Student: What surface does the binder cover on the conjugative transposon protein TraO from Allomuricauda?

The target sequence is MSKRNVFSLVFLILFMSIVHAQRSNASFGVLPIYKVNGYGISGNFNYYHNATDYFQISLVAAFSEEQPNSAAAFPFEDYLVNLGYFTTVLTSTKRGISIFFGGGPSLGYEIINDNMVEVSFGVQTPESTWVYRAFASFEMNFYLTDSLSLIVPTTGIYHYNSEVEEIKLLLGLGIRFYLN

The starting minibinder is DKAEEIAEKILDFVEEHRENGGNISVQDFVDHLKNDEIFKAIIDDDDAMNELMDLIIEAHKSMSEEEKEVLKEVLIELFRESGLYAYANMMRQL

Modelled complex:
Amino acid sequence: MSKRNVFSLVFLILFMSIVHAQRSNASFGVLPIYKVNGYGISGNFNYYHNATDYFQISLVAAFSEEQPNSAAAFPFEDYLVNLGYFTTVLTSTKRGISIFFGGGPSLGYEIINDNMVEVSFGVQTPESTWVYRAFASFEMNFYLTDSLSLIVPTTGIYHYNSEVEEIKLLLGLGIRFYLN
Amino acid sequence: DKAEEIAEKILDFVEEHRENGGNISVQDFVDHLKNDEIFKAIIDDDDAMNELMDLIIEAHKSMSEEEKEVLKEVLIELFRESGLYAYANMMRQL
Repeated sequence: MSKRNVFSLVFLILFMSIVHAQRSNASFGVLPIYKVNGYGISGNFNYYHNATDYFQISLVAAFSEEQPNSAAAFPFEDYLVNLGYFTTVLTSTKRGISIFFGGGPSLGYEIINDNMVEVSFGVQTPESTWVYRAFASFEMNFYLTDSLSLIVPTTGIYHYNSEVEEIKLLLGLGIRFYLN
Repeated sequence: DKAEEIAEKILDFVEEHRENGGNISVQDFVDHLKNDEIFKAIIDDDDAMNELMDLIIEAHKSMSEEEKEVLKEVLIELFRESGLYAYANMMRQL
């Protein structure tokens, strides 16, 4: 058995053990994200506090471009960690739907790449900065089975800024797996 | 009202199950209740289901741990077998 095959087997065994040990009041979701002039991917983990409420940690990787006045588009990379508390707003028996609302802090790392390259005396490096934000989210949850849901989160992210409020909208569509 | 009637049947079963030392079948009760005409009427009525959930959550607060486990077993199976996955999920998290 090759070293690569042994490593893959060991990783799979460790991953299955972690998943098995986390069989509790929890779920995880994976989803592509749409944002204006961009796209992304998100993963989240819910820990259910009671029948109506849950804590969520989510990771977002988003990629967008802004095209300012002149000739260059500036690519943006955002990596966010969101910590939230969610509560049930609505449950509909006939539609098999729950709608949750929640929010909390968002901590991010933003990379701004300038497409105009200075070639004379320098090495171009990405600009990077930590960003402190808040988020609020509505999450539509379509229950497909007792262990699987389709999720449609709509998330607003507020940039903490003294003079300008800026709200970014993220729309996701993905799948949630319940750990029973 | 209908939601109160269903809640009473469920809570009476939990008490009866406790009093008989667990010798009463949970699955037989679930099979009977999922076909109950009053239950069938309320599962199409979101207001009635919300009332039922409120009654169950309130009753759950005053139960012993043994009674809580029986209540959850009944409700998870009842809602799962009735195709009410949102409510089955709520009961797992109760």

Tutor: It covers strands bearing Tyr48, Thr91, Tyr143 and Tyr178, and loops bearing Ser92, Thr93, Asp146 and Asn180, mainly using its sixth helix. Every structure and binding verdict here comes from computation, not experiment.

Student: I'm worried A86E might wreck binding. Should I be?

Tutor: No, predicted binding stays about level. Binder Ala86 rests against target Tyr143, and glutamate also reaches Thr91 and Gly96, without evident benefit. The parent, our best design so far, stays.

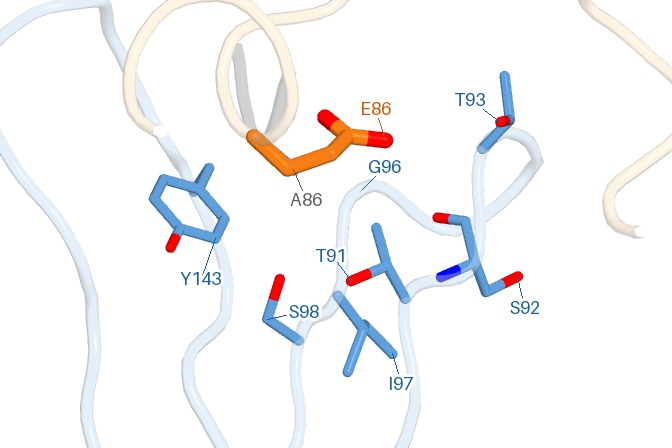
A86E near target Thr91, Gly96 and Tyr143, with the old side chain gray, the new orange and target residues blue. Dashes in these pictures mark polar contacts in a single prediction; some don't hold up in repeat predictions, and the text doesn't count them.

Student: Does D44E+Y85H+N89D show enhanced affinity over the parent?

Tutor: No, predicted affinity is greatly diminished, with no reliable placement. In the parent, Asp44 grazes target Lys94, Tyr85 lies along Tyr143 through Asp146, and Asn89 meets Tyr143 and Tyr178. Adding negative charge near target Asp146 may be unfavorable.

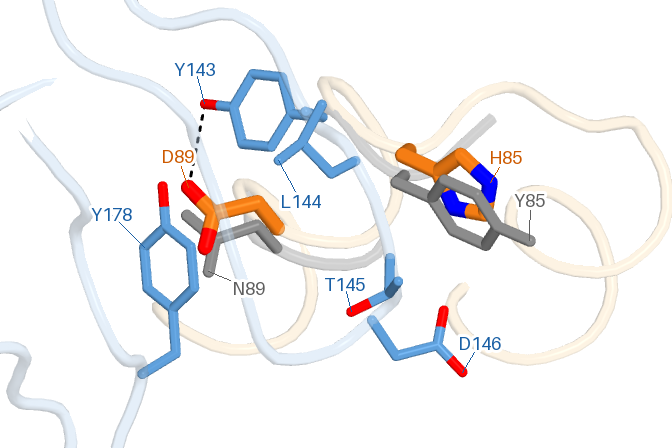
Y85H+N89D near target Tyr143, Asp146 and Tyr178.

Student: Would replacing the parent with D46E+N89Q improve our hit?

Tutor: Yes, a predicted improvement, so it becomes the parent. Binder Gln89 keeps target Tyr143 and Tyr178 and, being longer, hydrogen-bonds to Asn180. Glu46 touches target Thr93 but loses aspartate's hydrogen bonds to Ser92 and Thr93. That suggests glutamine helps, though neither swap appears alone.

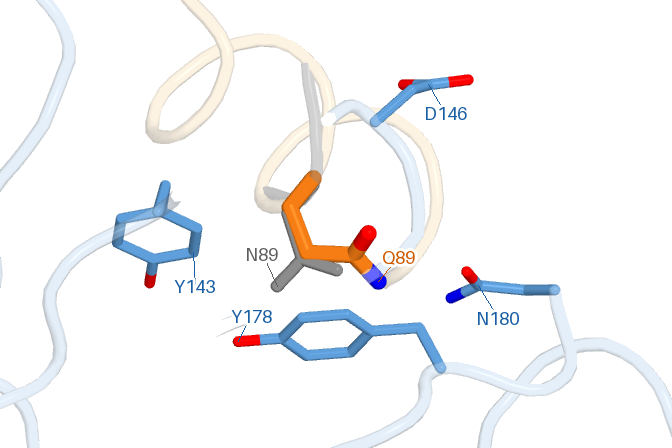
N89Q near target Tyr143, Tyr178 and Asn180.

Student: Should I fear for binding with R92K?

Tutor: No, it should enhance it, by prediction, and it carries forward. Like arginine, binder Lys92 salt-bridges target Asp146 and touches Asn180, but it also nestles against Asp146 and hydrogen-bonds to its backbone. Binder Arg80 gains a salt bridge there too. The slimmer cation seems to fit better.

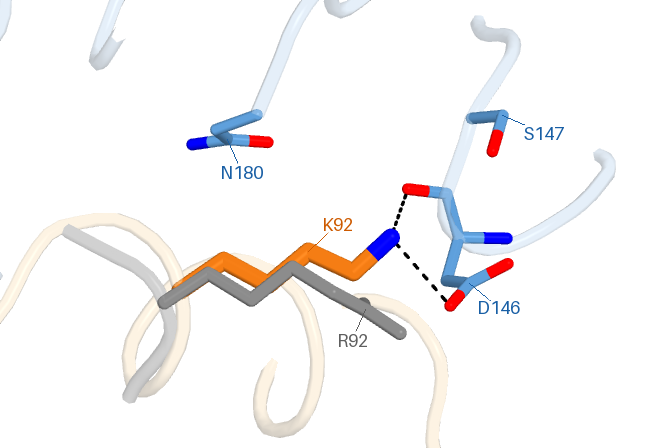
R92K near target Asp146 and Asn180.

Student: Is affinity enhanced in N50V+K92Q?

Tutor: No, it is predicted to fall sharply. Binder position 50 has no lasting target contact either way. Neutral Gln92 keeps target Asn180 but loses Asp146, the likelier cause.

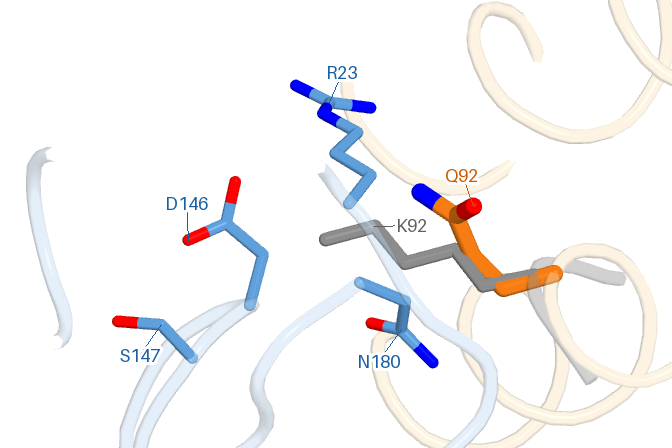
K92Q near target Asp146 and Asn180.

Student: Would moving to D44N+Q89K+M90F be an improvement?

Tutor: No, a major predicted setback, without a trustworthy binding position. The parent's Gln89 hydrogen-bonds to target Asn180 and the Asp146 backbone, while its Asp44 only brushes Lys94, and its Met90 brushes Ala51, Thr52 and Thr91. Losing the amide or adding a bulky ring could each matter.

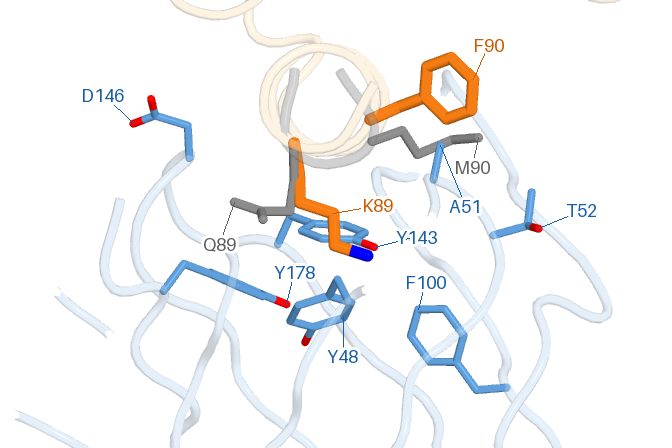
Q89K+M90F near target Ala51, Tyr143 and Asp146.

Student: Might M49S+Y87I wreck binding?

Tutor: Yes, binding is predicted to worsen greatly. Binder position 49 skims target Thr93 either way. Ile87 still touches Thr93, but loses tyrosine's hydrogen bond to it and the contact with Thr91. The binder shifts, losing links to target Asn25 and Ala51. A branched chain may cover these threonines less well than a ring.

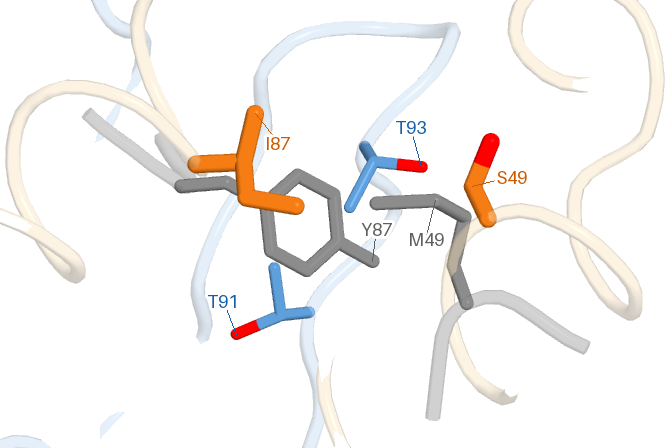
M49S+Y87I near target Thr91 and Thr93.

Student: Does E46D+A86S+L94R have higher affinity than the parent?

Tutor: No, predicted affinity is diminished. Binder Glu46 hydrogen-bonds to target Ser92 in this parent, whereas aspartate bonds to Thr93. Ser86 keeps target Tyr143, but Arg94 scarcely reaches Ala51, where leucine makes a nonpolar contact. Binder Tyr87 and Lys92 also lose hydrogen bonds, so the blame is hard to place.

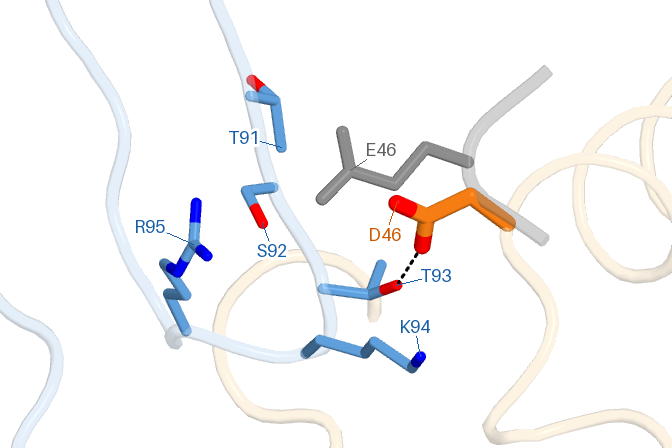
E46D near target Ser92 and Thr93.

Student: Would adopting E46A+R80K+L94P improve our hit?

Tutor: No, a large predicted setback, with the complex left uncertain. The swaps alter the partners of target Ser92, Asp146 and Ala51, respectively. Alanine lacks glutamate's hydrogen-bonding group and proline constrains the backbone, but no single cause stands out.

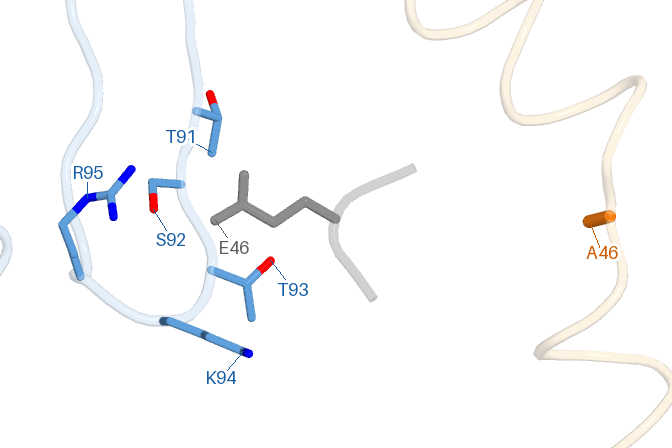
E46A, laid onto the earlier design's pose, near target Ser92 and Thr93.

Student: Should M90Y+K92N worry me?

Tutor: Yes, predicted binding is much weaker. Binder Tyr90 presses on target Ala51, which methionine only grazes, and Asn92 touches Asn180 and bonds through its backbone to Asn25. But position 92 loses target Asp146, and binder Tyr87 loses Thr91, which probably outweighs the gains.

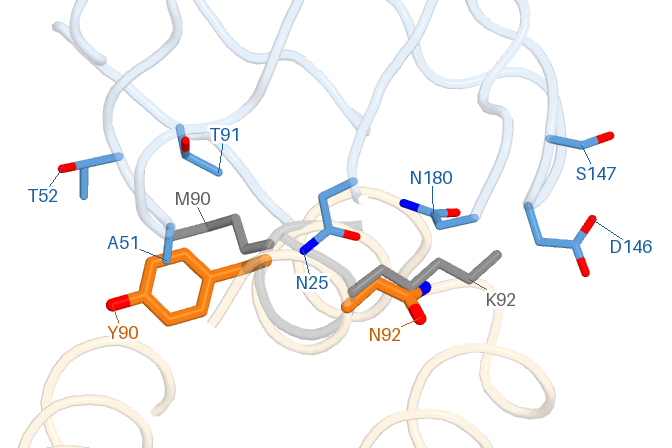
M90Y+K92N near target Ala51, Asp146 and Asn180.

Student: Does M49I+Y85F+Q89S enhance affinity?

Tutor: No, the prediction has it diminished. Binder Ile49 sits closer to target Thr93, and Phe85 keeps tyrosine's contacts with Leu144 through Asp146. Ser89 retains only target Tyr143, seemingly too short for Tyr178 or glutamine's hydrogen bonds.

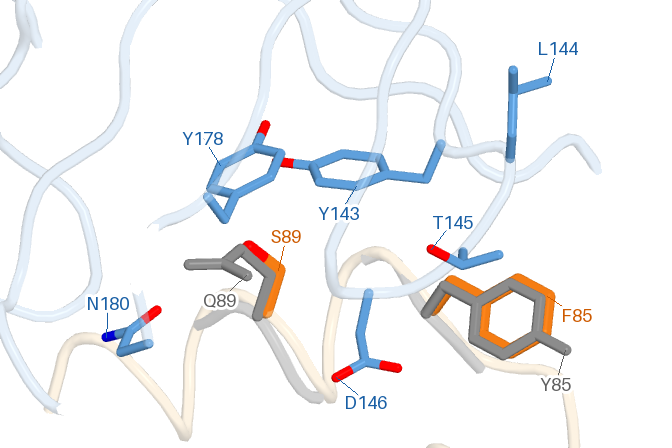
Y85F+Q89S near target Tyr143, Asp146, Tyr178 and Asn180.

Student: Would K92A be a step up from the parent?

Tutor: No, a severe predicted setback. Alanine loses every link to target Asp146 and hardly reaches Asn25 or Asn180. This lone swap shows how much this parent's prediction depends on the lysine.

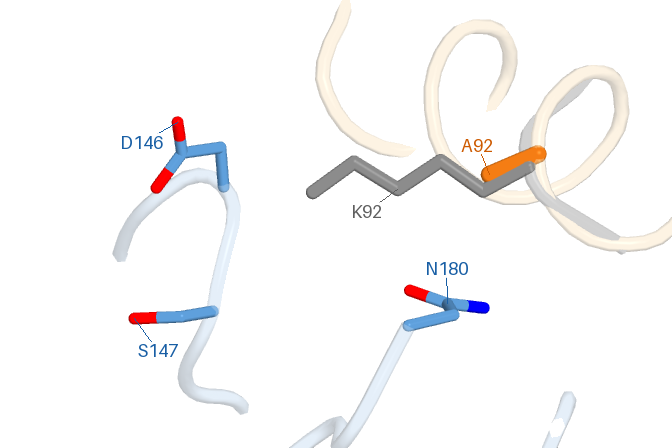
K92A near target Asp146 and Asn180.

Student: I'm worried about binding with Y85R+A86E+Y87F. Should I be?

Tutor: No, binding is predicted to strengthen, and this becomes the parent. Binder Arg85 keeps tyrosine's contact with target Leu144 and Thr145, adds Tyr143 and salt-bridges Asp146, while Lys92 gives up its own bridge. Glu86 reaches beyond alanine to hydrogen-bond with target Ser92 and the backbone of Lys94 and Gly96. Phe87 lacks tyrosine's hydrogen bond but covers target Thr91 through Thr93. Binder Asp44 also gains a salt bridge to target Lys94. Since A86E alone is neutral in the starting design, any benefit from it probably depends on its neighbors.

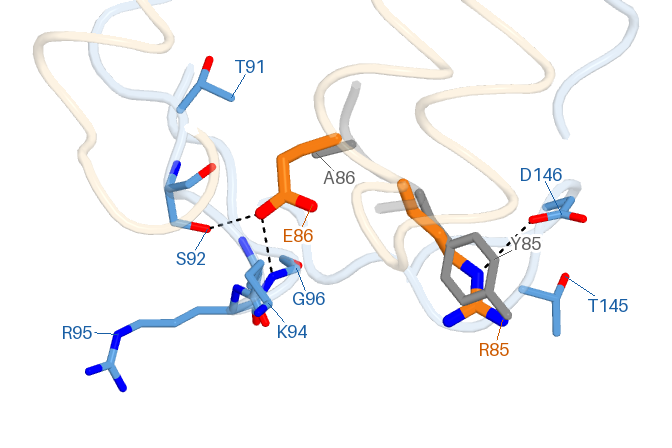
Y85R+A86E near target Ser92, Lys94, Gly96 and Asp146.

Student: Is affinity greater for I57H+K92I+Q93R?

Tutor: No, predicted affinity drops steeply, and no dependable arrangement emerges. The parent's Ile57 touches target Ala51, its Lys92 bonds to the Asp146 backbone, and its Gln93 meets Tyr48 and bonds to the backbone of Asn50 and Ala51. Isoleucine's side chain cannot hydrogen-bond, and arginine may not fit, but their effects are inseparable.

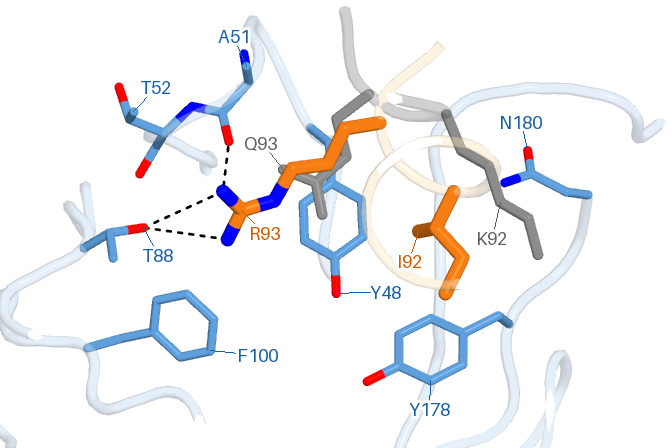
K92I+Q93R near target Tyr48, Ala51 and Asn180.

Student: Would switching to M49K+F87L+Q89F improve our hit?

Tutor: No, another large predicted setback, with the binder's position unresolved. Binder Met49 only skims target Thr93, but the other swaps remove the ring over Thr91 through Thr93 and the amide bonding to Asn180, both plausible costs.

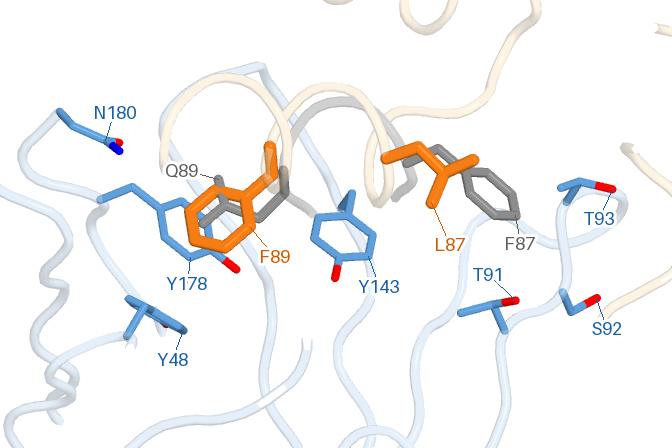
F87L+Q89F near target Thr91, Thr93, Tyr143 and Asn180.

Student: Which mutant comes out best overall?

Tutor: The one carrying D46E+Y85R+A86E+Y87F+N89Q+R92K, predicted to bind far better than the start, with a confidently modelled interface.

Its sequence is DKAEEIAEKILDFVEEHRENGGNISVQDFVDHLKNDEIFKAIIDDEDAMNELMDLIIEAHKSMSEEEKEVLKEVLIELFRESGLREFAQMMKQL

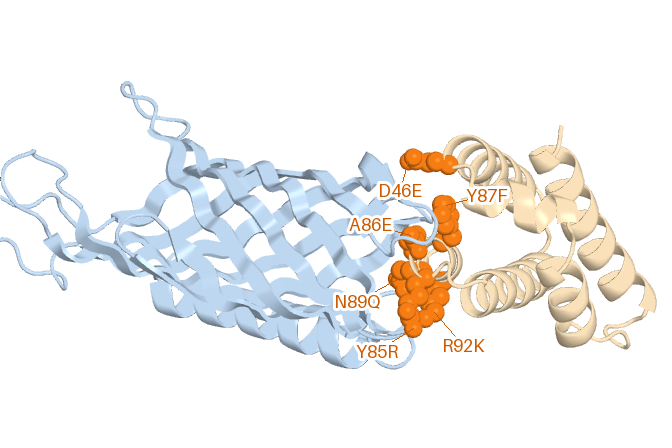
The final complex, with the target pale blue, the binder pale orange and side chains differing from the start as orange spheres.

Student: So what does this target want from a binder?

Tutor: The predictions favor positive, hydrogen-bonding side chains around target Asp146, supplied by binder Arg80, Arg85 and Lys92. They favor glutamine at 89, spanning target Tyr143, Tyr178 and Asn180, and an aromatic ring at 87 over Thr91 through Thr93. In the best combination, binder Glu86 and Asp44 engage the loop around target Lys94, while binder Ile57, Met90, Gln93 and Leu94 surround Ala51.

The predictions argue most clearly against a neutral residue at 92. Avoid aliphatic replacements at 87, and tiny, charged or aromatic ones at 89, too, though that evidence comes only from combined swaps.